# Mutating a minibinder against a CheX-like domain

The target is a chemotaxis phosphatase CheX-like domain-containing protein from Tumebacillus.

Target sequence: MQVNEVITAILNSAIEGSASVFPFPLTTQKPSLVKTSFPMNATAVLIGVTGDLRGRFLLVAEDSVFASVAESMYGMTLSGEMLNSFVGEIGNIVAGTMATKLSLRKFRVDITPPTVLSGSTTISGFKSAIQVPVDAGERGQLTLLLIFEE

Starting minibinder, 94 residues: MSKEEAKKEIEKYAEEALKLIESGEDNDEEIEELASKALEIVLPQLEAKEKNIKNADQKLLRISGLKALMRQFIKNGKLKIFLKQIKELWKAIN

Computed backbone of the complex, before any changes:
């Protein structure tokens, strides 16, 4: 199986999983390459990918984007540790959906439990990543980031 | 348990928790138990309300998210805020 077929399958499953879990419309925008580093001042959920591809998938957004999910579902205003716990549950469901979709397409990858990252961070030490901007309308923007290792 | 019985039980647990909070005594364990009982009533009703929702992932997030939030409220000692939020959530889904 070619590496670009695996990368495409992982990205599509992540886009589908993300769109499926958010209770408002998400519109993907044109992907681009990111080289060497990705600076952020945001919250991210990180999902590990092993098997036919080794890498990391991140769903990145400002806290307000993640918080609007909880506001939509519960009418609750979340921040800090409460929001991060909820973002972890978003990651759990995205990871589960990715694993299911990839298994149905017969890709041999394992998806790890999510980790939540928060704050001013620069993710580095990679040669290439694909970023996919995602428009959440008036709620703001998300970024899907697939960092892959050879 | 009927929806009317569930409403009465949730209100009972919220009232008992408020009385314990207002007493000023150290009743954290008892307040935590009341929060857990209220959540055990709300979760099946939330699941029943969602029966025709096409998006299973959003339904799962709604349930697992609320459980994660309860655990965090317990961990941070903010259980009266959680009980208030559960009461408002019950109103919103019914």
């Amino acid at each position: 199986m070619q590496v670009n077929e695996v990368i495409t399958a992982i990205l599509n499953s992540a886009i589908e999983g993300s769109a499926s879990v958010f209770p408002f419309p998400l519109t993907t925008q044109k992907p681009s390459l990111v080289k060497t580093s990705f600076p952020m001042n945001a919250t991210a959920v990180l999902i590990g990918v092993t098997g036919d591809l080794r890498g990391r998938f991140l769903l990145v957004a400002e806290d307000s984007v993640f918080a609007s999910v909880a506001e939509s579902m519960y009418g609750m205003t979340l921040s800090g540790e409460m929001l991060n716990s909820f973002v972890g549950e978003i990651g759990n469901i995205v990871a589960g959906t990715m694993a299911t979709k990839l298994s149905l397409r017969k890709f041999r990858v394992d998806i790890t439990p999510p980790t939540v990252l928060s704050g001013s961070t620069t993710i580095s030490g990679f040669k290439s990543a694909i970023q996919v901007p995602v428009d959440a309308g008036e709620r703001g923007q998300l970024t899907l980031l697939l960092i892959f290792e050879e | 348990m009927s929806k009317e019985e569930a409403k009465k039980e949730i209100e009972k647990y919220a009232e008992e928790a408020l009385k314990l909070i207002e007493s000023g005594e150290d009743n954290d364990e008892e307040i935590e138990e009341l929060a857990s009982k209220a959540l055990e009533i709300v979760l099946p009703q939330l699941e029943a309300k969602e029966k025709n929702i096409k998006n299973a992932d959003q339904k799962l997030l709604r349930i697992s998210g609320l459980k994660a939030l309860m655990r965090q409220f317990i961990k941070n000692g903010k259980l009266k805020i959680f009980l208030k939020q559960i009461k408002e959530l019950w109103k919103a889904i019914n």

The site is mostly helical. Target residues V21, M73, F86, I90 and I93 form a hydrophobic patch, which continues through Y74 and M82 to the loop residues M76 and L78. The target's S20, E81, S85, E89 and T97 supply polar groups. The binder lays its third helix across this surface, with smaller contributions from the preceding loop and helix 4.

All structures and binding outcomes here come from prediction, and none has been measured. Each candidate is compared with its parent, the best design up to that point.

## S64D and F73M

Checked in silico, S64D with F73M looks like a downgrade. In the parent, binder S64 hydrogen-bonds to target E89, and binder F73 rests against target M82, both from helix 3. The candidate has no reliable pose, so its contacts cannot be read. Aspartate would put a negative charge beside a glutamate, a plausible source of trouble, but the loss of the aromatic ring may also contribute.

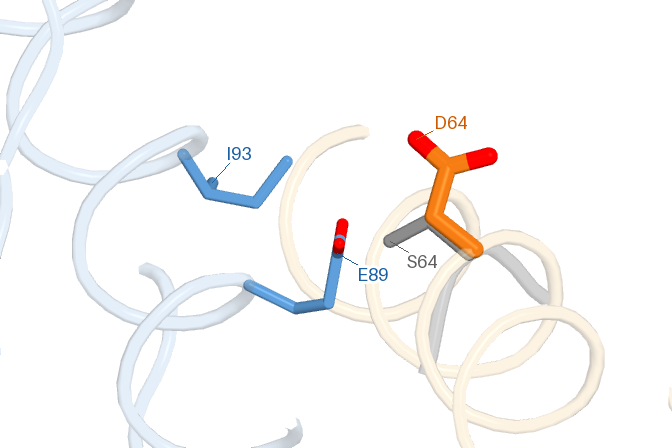
Binder S64D near target E89 and I93, with the old side chain in gray, the new one in orange and target residues in blue, as in all the close-ups. Each close-up shows one of several predicted models, with close polar atoms joined by dashes; a bond that most other predictions lack is treated as absent in the text.

## R62N and Q72E

From what the model says, R62N with Q72E likely diminishes binding. Binder R62 lies against target M73 and Y74, while Q72, further along helix 3, touches target E81 and M82 and hydrogen-bonds to S85. Again the complex is too uncertain to interpret. Asparagine offers less aliphatic surface than arginine, and the new glutamate could repel target E81. Either might explain the loss.

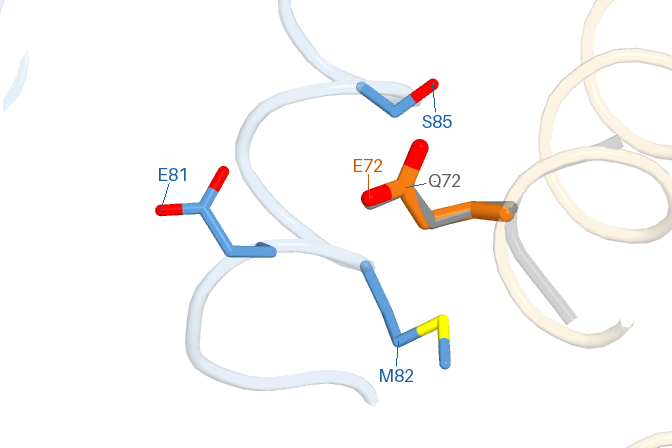
Binder Q72E with target E81, M82 and S85.

## L61Y and F73E

With L61Y and F73E in place, the binder is predicted to bind far worse. Binder L61 sits in the middle of the hydrophobic patch, contacting target V21, M73, F86, E89, I90 and I93, with a backbone hydrogen bond to Y74. No convincing pose emerges for the candidate. Tyrosine probably crowds that pocket, while glutamate at binder position 73 would place a charge against target M82. Their effects cannot be separated here.

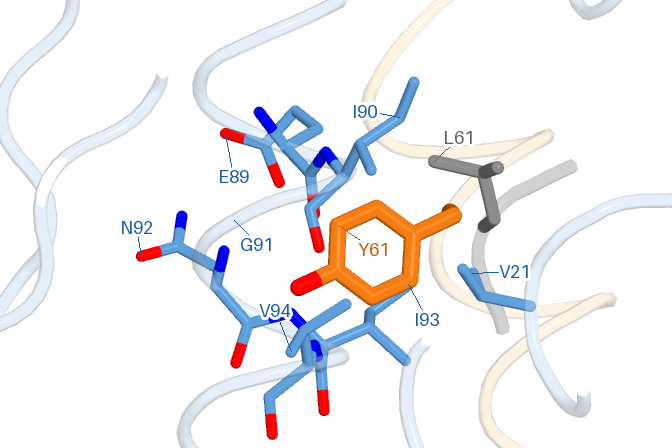
Binder L61Y, laid onto the parent's pose, among target V21, E89, I90, I93 and their neighbours.

## L69V

After L69V, the binder is expected to gain affinity over the parent. The leucine, on helix 3, contacts target Y74, L78 and M82. Valine keeps L78, gives up the other two and picks up F86.

New contacts also appear along the helix: binder R62 hydrogen-bonds to the backbone of target M73, binder L66 meets target M76, and binder N76 hydrogen-bonds to target E81. This suggests that a shorter hydrophobic side chain lets the whole helix seat better. L69V is carried forward.

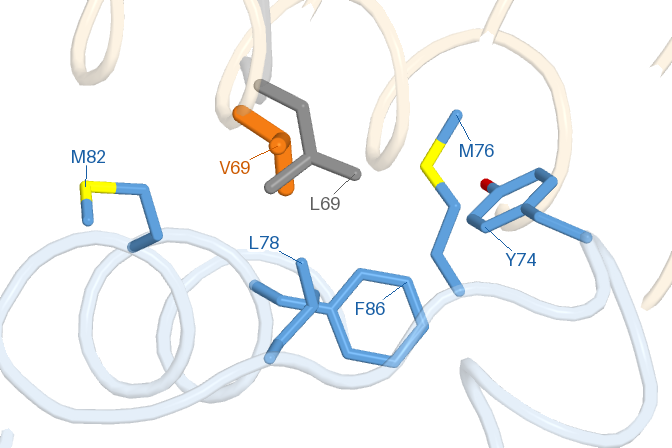
Binder L69V with target Y74, M76, L78, M82 and F86.

## D57A

The D57A form is predicted to grip the target about as tightly as the parent. Binder D57, early in helix 3, hydrogen-bonds to target S20 and T97 and lies against S20 and I93. Alanine retains only the packing on S20, and binder R62 loses its bond to the target M73 backbone.

Exposed hydrogen bonds often add little because water is an equally good partner, and alanine's preference for helices may offset some loss. The parent keeps D57.

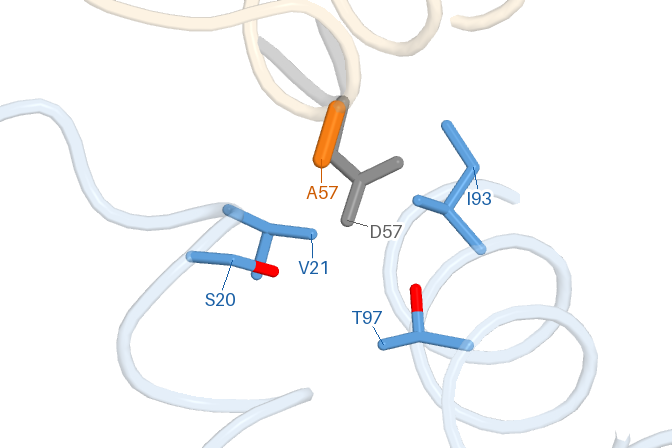
Binder D57A with target S20, V21, I93 and T97.

## V69Y and Q85V

In the prediction, V69Y with Q85V appears to compromise binding severely. Binder V69 sits against target L78 and F86, and Q85 reaches from helix 4 to target M76. The candidate cannot be placed with confidence. Since valine outperforms leucine at position 69, tyrosine is plausibly too bulky there. However, valine at binder position 85 shortens that side chain and is less favorable in a helix, so it may share the blame.

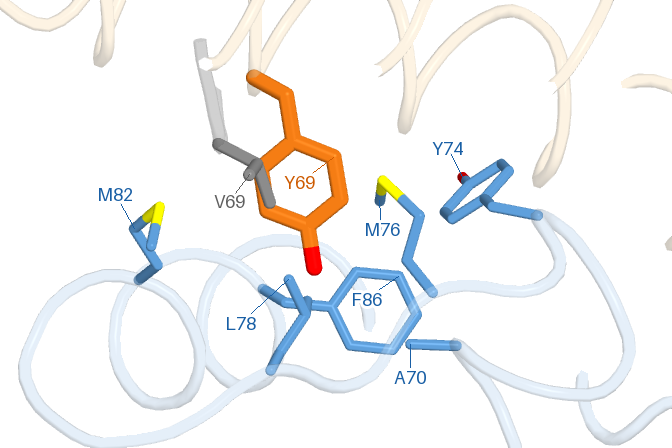
Binder V69Y with target Y74, M76, L78, M82 and F86.

## L46T and S64G

Computationally, L46T with S64G looks like a step down. Binder L46, on helix 2, only grazes target M73 and Y74, and threonine makes no consistent contact. Glycine at position 64 gives up the hydrogen bond to target E89 and merely brushes it.

Binder N52 gains a bond to the backbone of target S72, but three packing contacts disappear: binder Q58 with target F22, L66 with M76, and A68 with E89. The helix seems to sit less snugly, perhaps because glycine loosens it, although L46T could also be responsible.

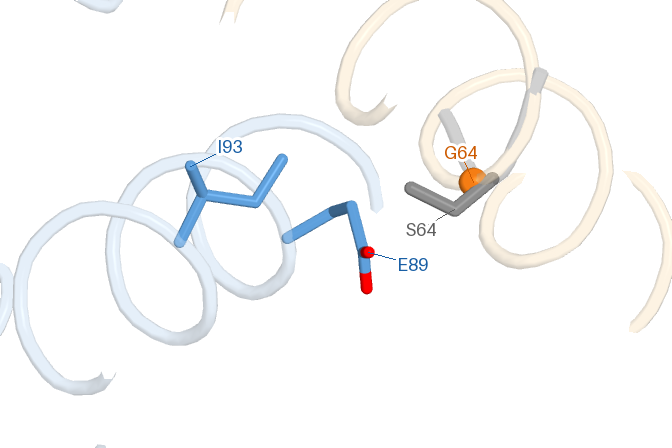
Binder S64G with target E89 and I93.

## R62P and L66I

The model suggests that R62P with L66I greatly weakens binding. These binder residues lie one turn apart, and both make backbone hydrogen bonds to target Y74. R62 also packs against target M73 and Y74 and bonds to the M73 backbone, while L66 covers Y74 and M76.

The candidate yields no trustworthy complex. Proline lacks an amide hydrogen and could distort helix 3 just where its backbone meets the tyrosine. That makes it the likelier cause, though isoleucine is not tested alone.

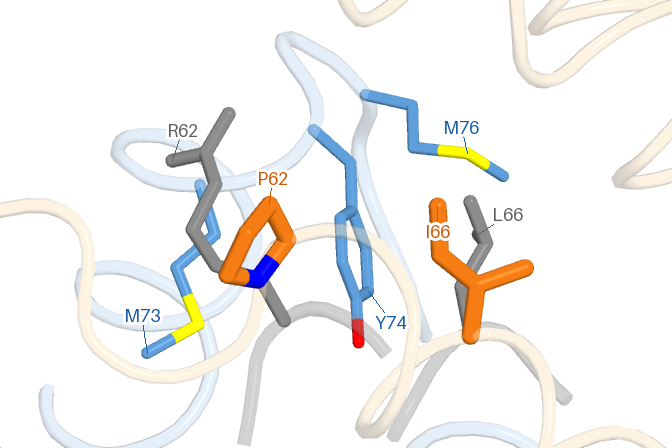
Binder R62P and L66I with target M73, Y74 and M76.

## L66M

With L66M, the binder is expected to bind less well. Methionine preserves leucine's backbone hydrogen bond to target Y74 and its packing on Y74 and M76. The only contact lost is a distant one, between binder Q58 and target F22. The contacts do not really explain this result, though ordering a more flexible side chain may carry a cost.

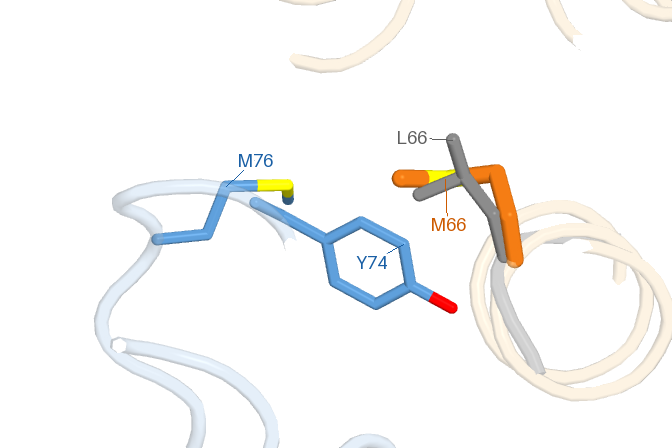
Binder L66M with target Y74 and M76.

## L61K

L61K brings a large loss in predicted affinity. Leucine's contacts in the patch around target V21, F86, I90 and I93 give way to a complex with no dependable pose. Target E89 is close enough to suggest a salt bridge, but the surroundings are mainly nonpolar, and burying a lysine charge there is probably too expensive. As a single mutation, this shows how sensitive binder position 61 is.

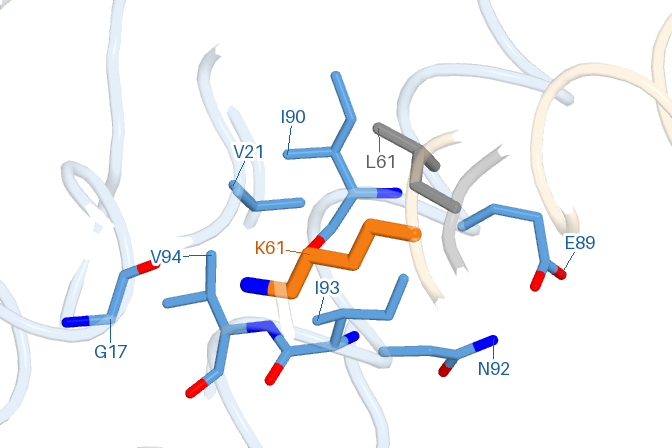
Binder L61K, laid onto the parent's pose, among target V21, E89, I90, I93 and their neighbours.

## D57M and K78I

The form carrying D57M and K78I is modelled as gripping far less tightly. Binder D57 bonds to target S20 and T97, whereas K78, on helix 4, makes only glancing contact with target M82. The candidate's pose is unresolved. Losing the aspartate's hydrogen bonds is an unlikely explanation, since alanine is tolerated there. Methionine's bulk or an effect of isoleucine on the binder's fold could matter, but neither is established.

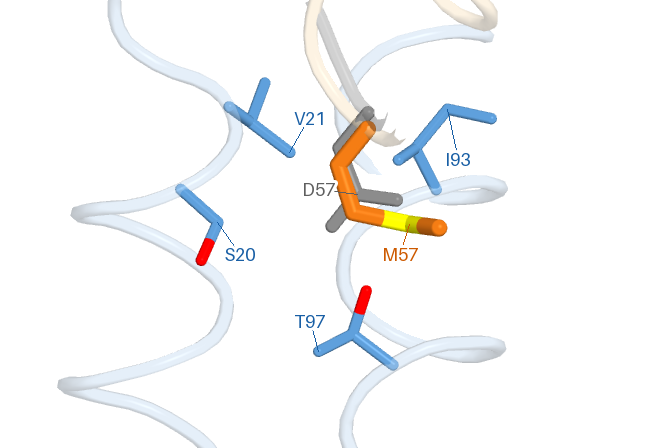
Binder D57M with target S20, V21, I93 and T97.

## Q72A

Q72A appears to boost predicted binding substantially. In the current parent, binder Q72 hydrogen-bonds to target E81 and lies against E81, M82 and S85. Alanine touches only M82, while binder N76, a turn further on, gains packing against target E81.

The mutated residue therefore does better with fewer contacts. A reasonable inference is that glutamine crowds the facing target helix, whereas a methyl group allows a closer fit and stabilizes the binder's own helix. Q72A joins L69V in the parent.

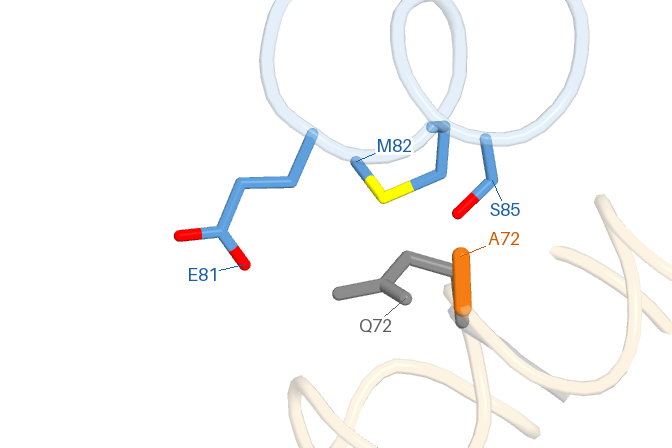
Binder Q72A with target E81, M82 and S85.

## A72R and N76I

In silico, A72R with N76I looks like a major downgrade. Arginine keeps alanine's contact with target M82 and adds packing and a salt bridge with E81. Isoleucine keeps asparagine's contact with M82 but loses its hydrogen bond and packing with E81. Elsewhere, binder V69 gains target M82, and binder L46 loses target Y74.

The salt bridge does not rescue the pair. Restoring a long side chain at position 72 may bring back the crowding, though the loss of binder N76 could matter too.

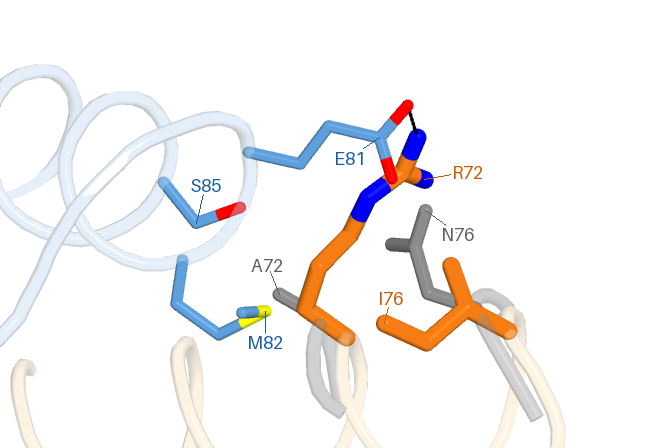
Binder A72R and N76I with target E81, M82 and S85.

## L60R and R62M

By the model's account, L60R with R62M likely enhances binding. Binder L60, on helix 3, rests on target I93, while its arginine replacement only skims I93 and T97. At position 62, methionine keeps the backbone hydrogen bond to target Y74, and the side-chain packing moves from target M73 to Y74.

Methionine against an aromatic ring is a favorable pairing, and arginine may suit a partly exposed position 60. Neither mutation is tested alone, so the gain belongs to the pair, and both are carried forward.

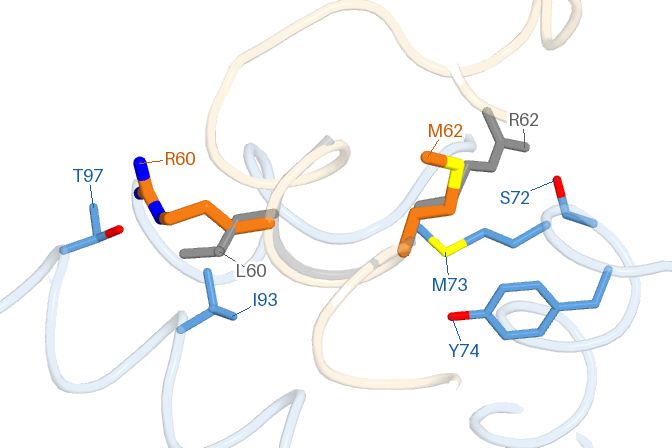
Binder R62M and L60R with target S72, M73, Y74, I93 and T97.

## L61F

With L61F, the binder is predicted to bind much worse. Phenylalanine touches the same target residues as leucine, but the backbone hydrogen bond to target Y74 disappears. Binder N55 and D57 both lose hydrogen bonds to target S20, and D57 loses its contact with I93.

Binder Q58 gains a bond to the target A19 backbone and packing on S20, and binder S64 packs against target E89, evidently without compensating. The larger ring probably displaces the start of helix 3, suggesting that this pocket selects for shape as well as hydrophobicity.

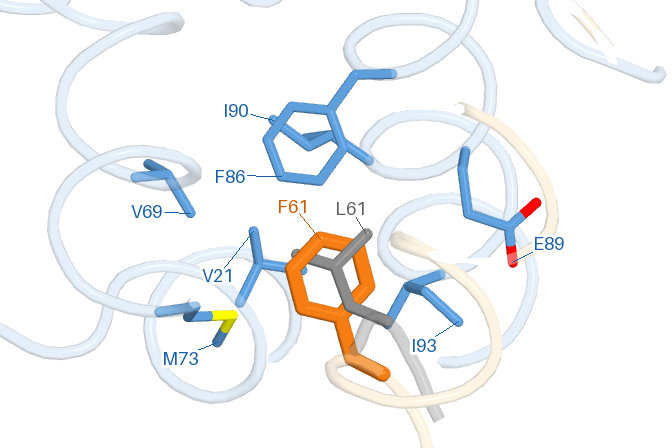
Binder L61F with target V21, V69, M73, F86, E89, I90 and I93.

## D57A in the current parent

After D57A, predicted affinity is roughly level with the parent's. As before, alanine gives up the hydrogen bonds to target S20 and T97 and the contact with I93, keeping only its packing on S20. The same result in two backgrounds suggests that these bonds contribute little overall. The mutation is not adopted.

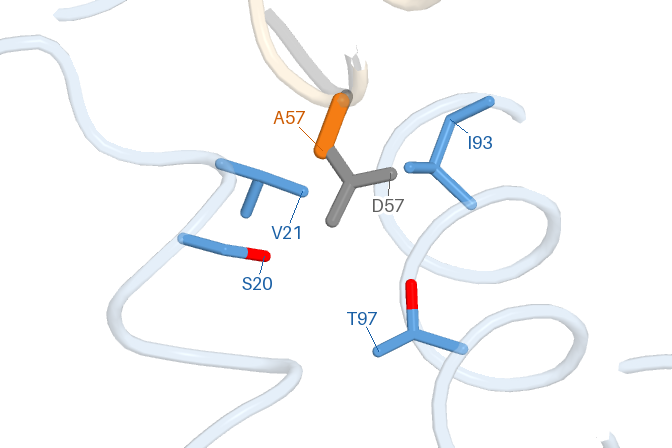
Binder D57A with target S20, V21, I93 and T97.

## The resulting design

The best design carries L60R, R62M, L69V and Q72A. It is predicted to bind far better than the starting design, with a confidently modelled interface.

Final sequence: MSKEEAKKEIEKYAEEALKLIESGEDNDEEIEELASKALEIVLPQLEAKEKNIKNADQKRLMISGLKAVMRAFIKNGKLKIFLKQIKELWKAIN

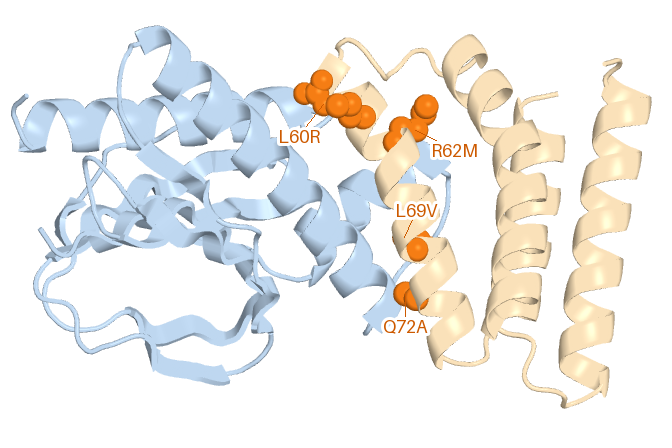
The whole final complex, with the target in pale blue, the binder in pale orange and side chains that differ from the start as orange spheres.

## What this target wants from a binder

The predictions favor a closely seated helix anchored by leucine at binder position 61, in the patch formed by target V21, M73, F86, I90 and I93. Both lysine and phenylalanine fare badly there. Around target Y74, they favor an intact helical backbone, leucine at binder position 66, and methionine at 62, the last supported only together with arginine at 60.

Further along, small side chains do best: valine at binder position 69, against target L78 and F86, and alanine at 72, against target M82. Binder S64 is worth retaining opposite target E89, although that evidence comes from paired mutations. Position 57 accepts either aspartate or alanine.

The likely hazards are bulk at binder positions 69 and 72, proline or glycine within helix 3, and acidic side chains facing target E81 or E89. On this surface, the predictions reward a close fit more than extra hydrogen bonds or salt bridges.